The target is an IMP2-like protein from Strongyloides stercoralis, possibly a single domain of it, and the binder is a nanobody of 118 residues. Every structure and outcome here comes from computation, with designs judged by their modelled interfaces and never by experiment.

Target sequence: MTVSAFTNHIGEIIVCNGDSMEPTISSGDIVLGERLTIKFGKLKINDIVALISPNDSNTLLCKRITHKEFEKVENYSLFYKTILPKGFIFVQGDNRQQSSDSRHFGPVPEGLVEVKLTFRIWPLDKIGWLSNC

Starting nanobody: QVQLVESGGGLVQAGGSLRLSCVVSGSTFNVNYMGWYRQAPGKQRELVAAIYRGGLTAYVDSVKGRFTISKDNAKKTVYLQMNSLKPEDTADYFCNLPSGDSDARPVWGQGTQVTVSS

Predicted complex (target, then binder):
Amino acid sequence: MTVSAFTNHIGEIIVCNGDSMEPTISSGDIVLGERLTIKFGKLKINDIVALISPNDSNTLLCKRITHKEFEKVENYSLFYKTILPKGFIFVQGDNRQQSSDSRHFGPVPEGLVEVKLTFRIWPLDKIGWLSNC
Amino acid sequence: QVQLVESGGGLVQAGGSLRLSCVVSGSTFNVNYMGWYRQAPGKQRELVAAIYRGGLTAYVDSVKGRFTISKDNAKKTVYLQMNSLKPEDTADYFCNLPSGDSDARPVWGQGTQVTVSS
């Protein structure tokens, strides 16, 4: 699981735990999240987000949006020719072998997304924008 | 091997109700996700409702307030209660669970036909 993230009293700072987003995000990385994209409905494919786990409302997951509404999830082994309805997203970890994501719990309501992750501030040698991989 | 068997479909007048059942056989009922999907002739298969392991439920806008998804772990069964049915709800209804692996095929049932007459 990539993320045991929390927003504390210093705002949009998120500590990431787990390996599911390697190599993009490593366990222990501290990243900045923002909520404006969610508030205005501007989430896009390839955005990295923290979302409430559909299986445990006390857990935040860090995942990449791989499919949005009206897109087909046509992976050769997943959801053959299933179109995502309005308001649903499909999320996956960048580290496929170590990620529990929509391949396991299906598409999820976009409303579970809490923040979009944008910039890593720790560790110092890895400061920078979370790039599209 | 996991198998899914849908039942409960049929012909019903608009405004009526049906309850669909999806019985899961095998060792996988404690799955993270079960979805009800539907496919009308000439259309692509679409999600209708989902239930997650922790009990969270989600619905597409066209069925909110009319359909209810639920599960009974003891019977290894997922239900779709469909009320206030409309002709546009006419379709083959399928239950589905994800494979959990990109190389594995998704598990689908054979479907159950729902026909809503005006």

Residues are numbered sequentially along each chain, with no antibody numbering scheme. In the starting model, the nanobody uses its framework as well as its loops. Framework residues Y37, Q44, R45, L47 and V60 cover the target's T82, I83, P85 and F88, with R45 hydrogen-bonded to I83 backbone to backbone. CDR2 lies against the target's P54, N55, F88, P107 to P109 and L112. CDR1 meets the target's N55 and F105 to P107, while CDR3 reaches H104 and the stretch from S77 to F79.

What happens when the binder takes Y33S, R53K and P106E together? Y33 in CDR1 rests on the target's F105, G106 and P107. R53 in CDR2 contacts the target's N55 and hydrogen-bonds to it through its own backbone, and P106 in CDR3 leans on the target's S77 to F79.

The variant ranks better and becomes the current lead, carrying all three substitutions forward. S33 still touches the target's F105 and now hydrogen-bonds to the backbone of H104 and F105. K53 keeps the contacts of the arginine, while E106 only grazes the target's S77 and Y80. The binder's D101 also gains a salt bridge to the target's R103. A small hydroxyl reaching exposed backbone is a plausible benefit, but this round cannot divide the credit.

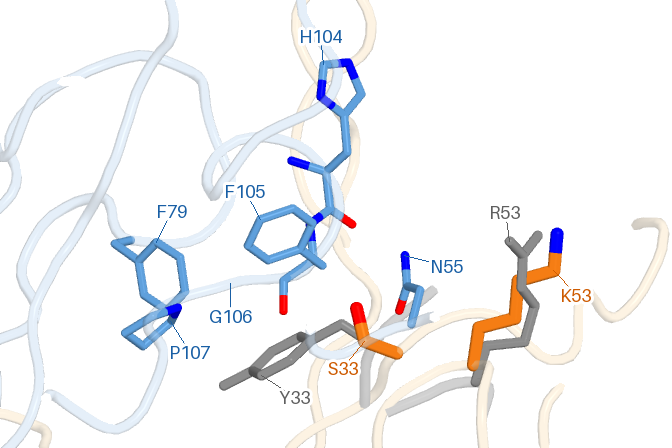
Y33S and R53K near the target's N55 and H104 to P107, with old side chains in gray, new ones in orange and target residues in blue. The close-ups each come from a single predicted structure, whose polar contacts are dashed; only those that persist from model to model count as bonds in the text.

How does G100L fare in CDR3, where the binder's glycine makes a backbone-to-backbone hydrogen bond with the target's R103?

It ranks worse, and the lead stays. L100 lies against the target's H104, but the bond to R103 is gone. Glycine allows backbone angles that leucine resists, so the loop may have lost a shape that suited it.

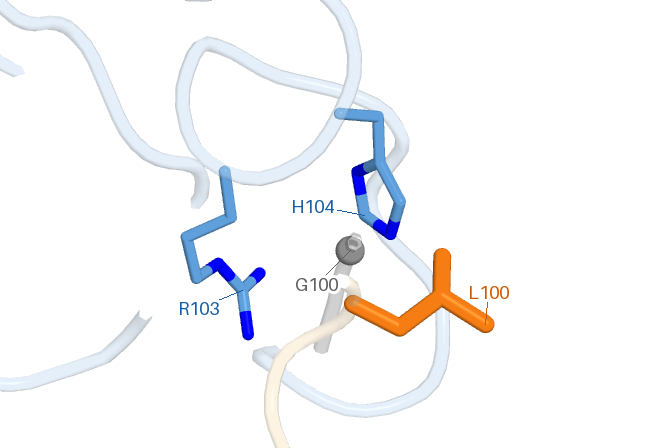
G100L beside the target's R103 and H104.

What about changing CDR3 more broadly, with N96I, P98K and A104L? The binder's N96 has no lasting contact with the target, P98 sits against the target's H104, and A104 just brushes Y76.

This combination ranks far worse and is dropped. The variant cannot be placed reliably on the target, so there are no new contacts to read, and none of the three can be singled out.

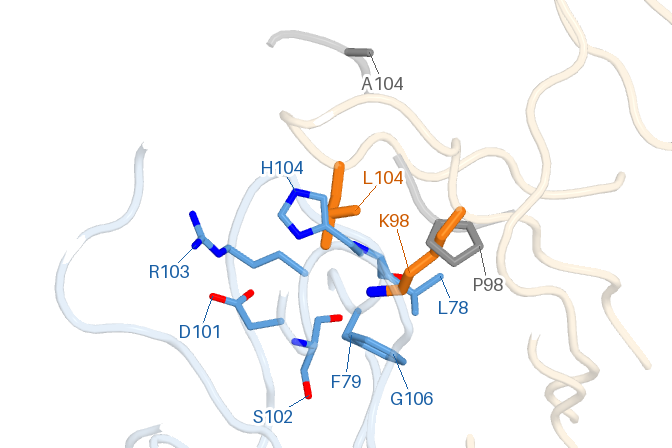
P98K and A104L laid onto the earlier design's pose, near the target's L78, F79, R103 and H104.

Suppose the binder takes L56M, L97P and G100S: what follows? L56 in CDR2 fits against the target's P54 and L112. In CDR3, L97 makes no consistent contact, and G100 holds its backbone bond to the target's R103.

The result ranks far worse, with no dependable binding mode, and is set aside. Proline removes a backbone hydrogen-bond donor and could distort the base of CDR3, though the other substitutions may matter as much.

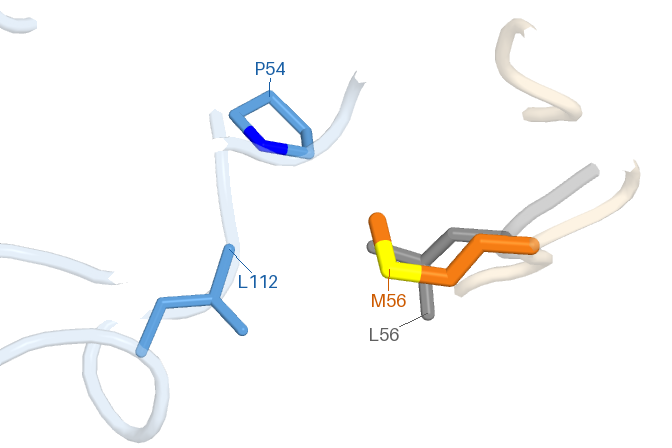
L56M laid onto the earlier design's pose, with the target's P54 and L112.

What does A58M do in CDR2, where the binder's alanine nestles against the target's F88 and P109?

It ranks far worse, so the alanine stays. M58 touches the same residues, while over in CDR3 the binder's D101 loses its salt bridge to the target's R103. The local contacts do not explain so large a fall. One possibility is that the longer side chain props apart surfaces that a methyl group lets close.

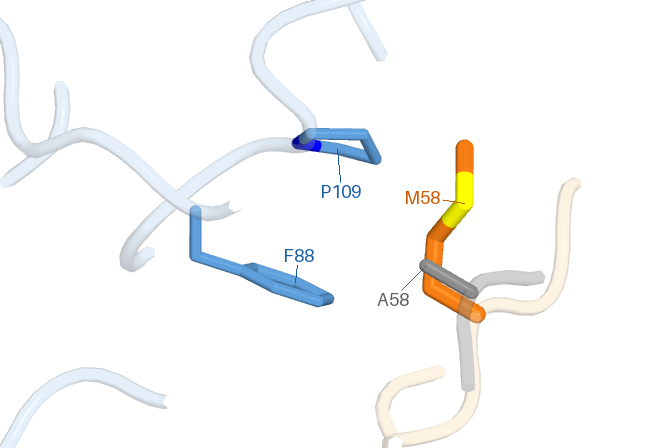
A58M against the target's F88 and P109.

How does the interface respond to Y52W? This CDR2 tyrosine lies against the target's P54, F105 and V108 and hydrogen-bonds to the backbone of P107.

The tryptophan ranks worse and is not kept. W52 touches the target's P54, V108 and P109, and its hydrogen bond goes to the backbone of F105 instead. The binder's G100 and D101 also let go of the target's R103. The larger ring, with its donor in a different place, probably fits this spot less exactly.

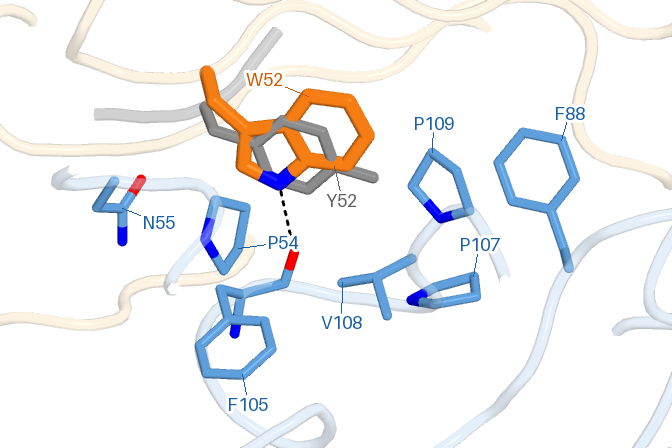
Y52W among the target's P54, F105, P107, V108 and P109.

And what of P98N on its own, at the CDR3 proline that rests on the target's H104?

This one ranks better and becomes the current lead, adding N98 to the substitutions from round one. N98 lies against the target's F105. The binder's N32 now touches both H104 and F105 and hydrogen-bonds to the backbone of H104. In exchange, the binder's Y52 leaves F105, and G100 and D101 draw away from R103, so those contacts appear negotiable. Removing the rigid proline may let CDR1 and CDR3 settle more closely around the target's H104 and F105.

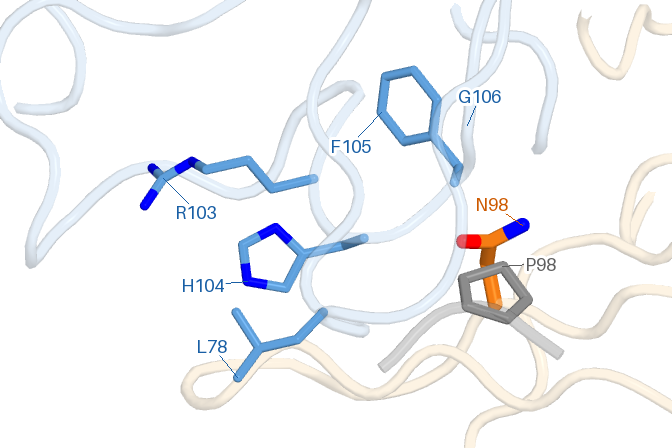
P98N near the target's R103, H104, F105 and G106.

Where do Y52L, S99D and D101R take this lead? The binder's Y52 now contacts the target's P54, V108 and P109 and keeps its bond to the P107 backbone. In CDR3, S99 skims the target's H104, and D101 skims the target's S100 and H104.

They rank far worse and are discarded, and the model finds no convincing placement. Leucine lacks both the ring and the hydroxyl of tyrosine, which could be enough, but the charge changes in CDR3 may also contribute.

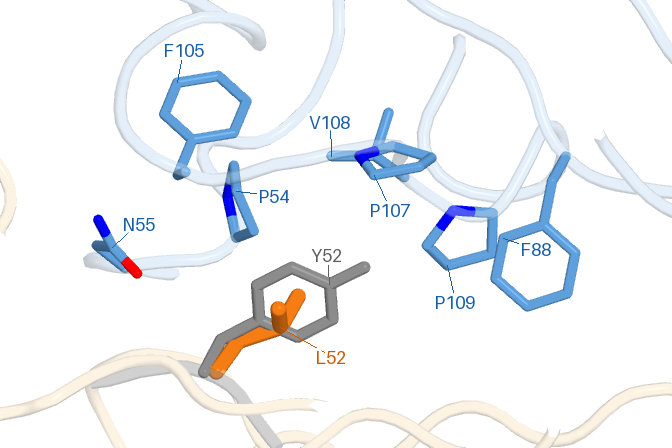
Y52L laid onto the earlier design's pose, near the target's P54, P107, V108 and P109.

What comes of combining G54D, N98S and G100I? The binder's G54 in CDR2 only grazes the target's P54 and N55. N98 lies against the target's F105, and G100 makes slight contact with H104.

The variant ranks far worse, its position on the target is uncertain, and the lead is unchanged. Replacing two glycines could strain both loops, yet the loss of N98 is an equally open explanation.

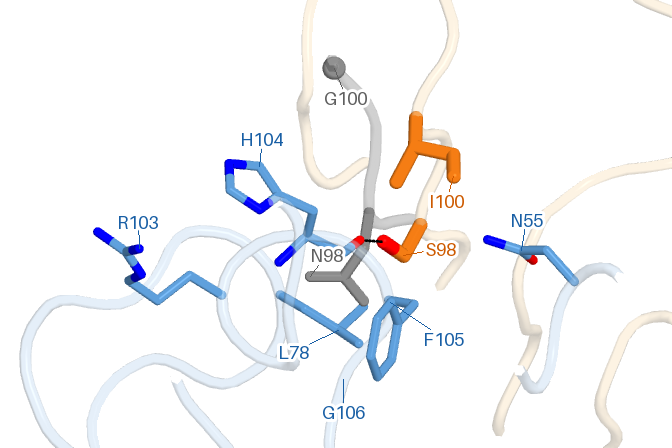
N98S and G100I near the target's R103 to G106.

What does Y52S do alone, swapping the binder's ring on the target's P54, V108 and P109, and its bond to P107, for a short side chain with a hydroxyl?

It ranks far worse and is rejected, with no trustworthy complex to inspect. Here a single substitution is responsible. Serine can neither cover that nonpolar patch nor place its hydroxyl as far out. Since tryptophan also falls short, the site seems to want the particular size and reach of tyrosine.

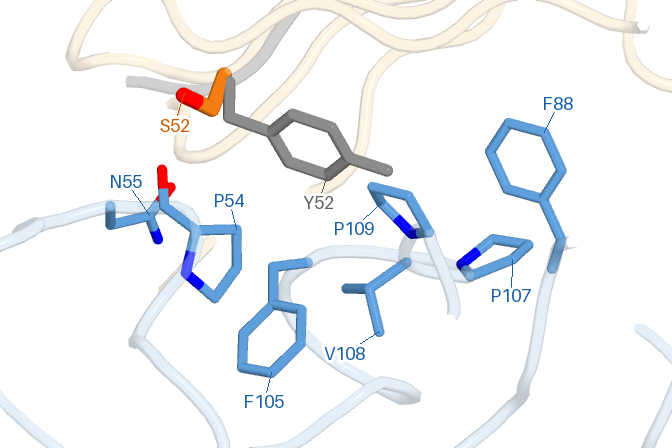
Y52S laid onto the earlier design's pose, with the target's P54, P107, V108 and P109.

How does Y59R turn out, at a CDR2 position on the binder that scarcely meets the target's F88?

It ranks about the same, and the lead keeps its tyrosine. R59 is just as marginal to F88. The side chain probably points mostly away from the interface, which would explain why it accepts a change that adds a charge.

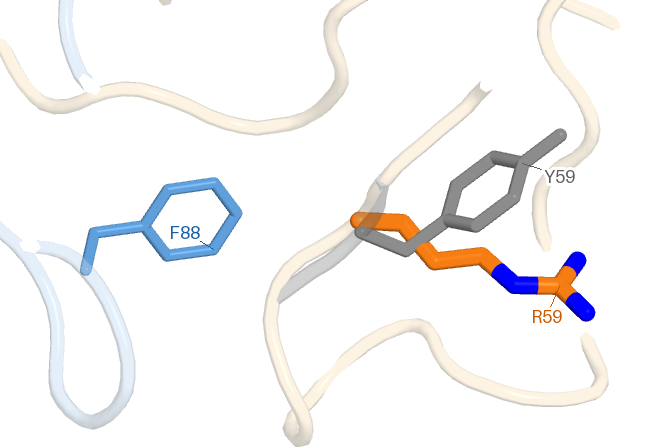
Y59R beside the target's F88.

What is the effect of S102A in CDR3, where the binder's serine hydrogen-bonds through its backbone to the target's H104?

The ranking is essentially unchanged, and S102 stays. A102 has no persistent contact, and the binder's A104 leaves the target's R103 and H104, while the binder's R105 moves against H104. This part of the loop seems able to trade one light contact for another.

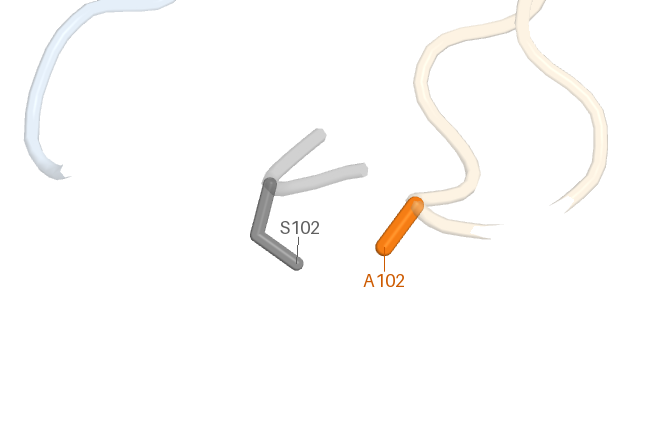
S102A, with the old binder laid onto the new pose and no target residue close enough to draw.

What if the binder takes S33Y, S102R and E106S? S33 touches the target's F105 and hydrogen-bonds to its backbone, S102 has its bond to the target's H104, and E106 lightly brushes the target's N75 to S77.

The set ranks worse and is not carried forward. Y33 again covers the target's F105 to P107, but without the hydrogen bond. R102 bonds to the target's Q97 and Q98, and S106 pairs with the backbone of the target's S77. The binder's N32 loses H104, although N98 picks it up. The new peripheral bonds may not repay the disturbance in CDR1, but no substitution is isolated here.

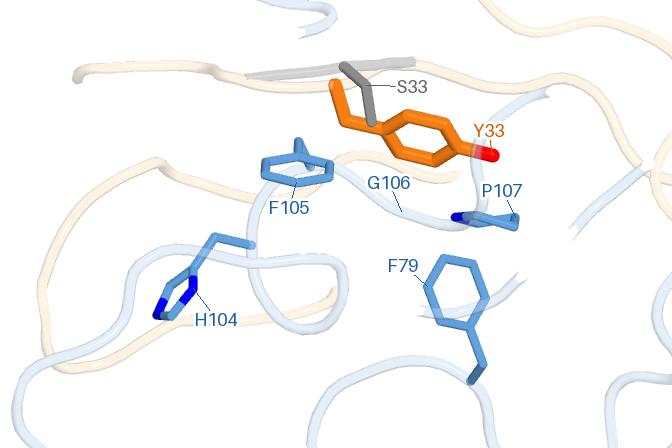
S33Y near the target's F79 and H104 to P107.

How does the design take S33G, which removes the binder side chain that touches the target's F105 and bonds to its backbone?

It ranks far worse, and the serine remains. G33 makes no lasting contact, and the nanobody shifts. Its N32 leaves the target's H104 and F105, while its Y37, L97 and N98 meet the target's L78 and F79. Smallness alone is evidently not enough, and the serine hydroxyl probably helps hold CDR1 in register.

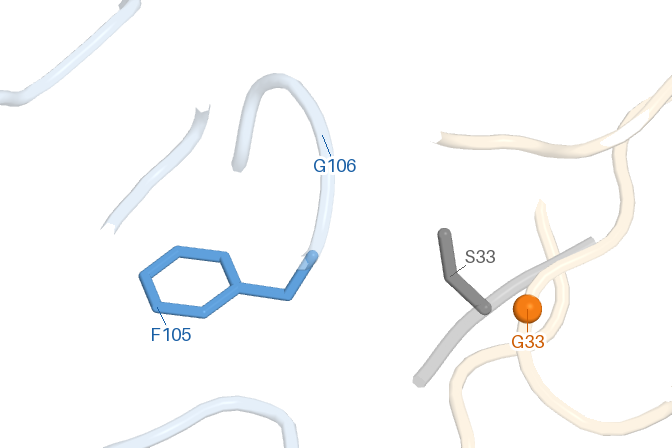
S33G beside the target's F105 and G106.

What do G54T, D101E and S102A do as a group? The binder's G54 sits at the fringe of the target's P54 and N55, D101 at the fringe of the target's S100 and H104, and S102 bonds to H104.

The group ranks far worse and is left behind, with no reliable pose. Because S102A alone makes little difference, suspicion falls on the other two. A branched threonine may suit the CDR2 turn poorly, though D101E cannot be cleared.

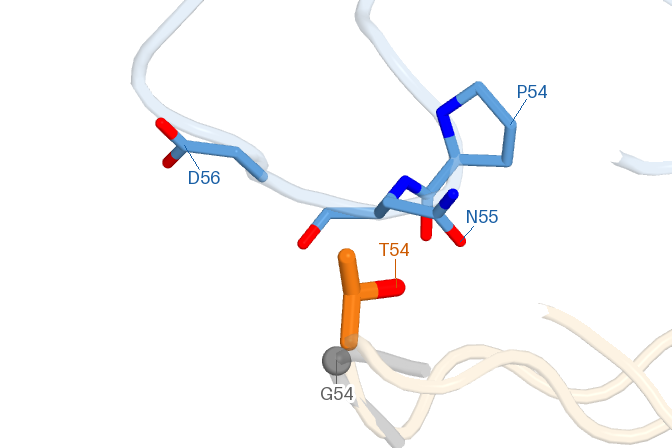
G54T laid onto the earlier design's pose, near the target's P54, N55 and D56.

And how does G54T fare alongside A58L and S102R? The binder's G54 grazes the target's P54 and N55, A58 fits against F88 and P109, and S102 bonds to H104.

This variant ranks far worse and is not adopted. The nanobody moves, with T54 bonding to the backbone of the target's P54, L58 touching P85, F88 and P107, and R102 reaching Q97 to S100 and H104. Despite these new contacts, the binder's N32 loses H104 and F105. Crowding at position 58 would agree with the methionine result, but the blame cannot be assigned.

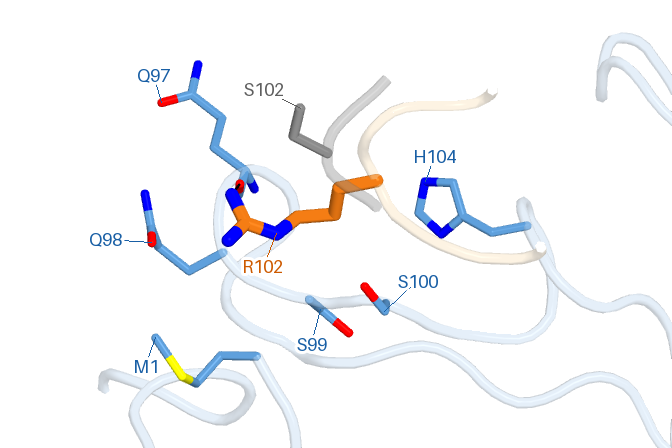
S102R near the target's Q97 to S100 and H104.

The best design overall is the lead from round seven, carrying Y33S, R53K, P98N and P106E. It ranks far better than the start, and its interface is predicted with confidence.

Final nanobody: QVQLVESGGGLVQAGGSLRLSCVVSGSTFNVNSMGWYRQAPGKQRELVAAIYKGGLTAYVDSVKGRFTISKDNAKKTVYLQMNSLKPEDTADYFCNLNSGDSDAREVWGQGTQVTVSS

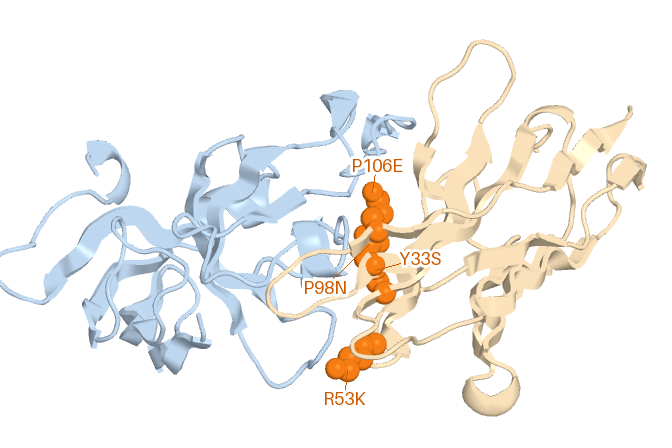
The whole final complex, with the target in pale blue, the binder in pale orange and the side chains that differ from the start as orange spheres.

So what does this target want from a binder? Around the target's H104 and F105, the predictions favor compact polar side chains: the binder's N32 and S33 bonding to exposed backbone, with asparagine in place of proline at 98 beside them. On the nonpolar patch of the target's P54, V108 and P109, they favor tyrosine at binder position 52, its hydroxyl reaching the P107 backbone, and against F88 and P109 they favor a small alanine at 58. The modelled interface also rests on the binder's K53 at N55, its L56 on P54 and L112, and a framework face of Y37, Q44, R45, L47, V60 and W108 spread over the target's Y80, T82, I83, P85 and F88, though that face is never varied.

The predictions argue against bulk at binder position 58, glycine at 33, and either tryptophan or serine at 52. They also lean toward keeping the glycines at 54 and 100, although 54 is only changed in company. Arginine at 59 and alanine at 102 are tolerated without gain, and extra contacts at the rim bring no predicted benefit when CDR1 loses its hold on the target's H104 and F105.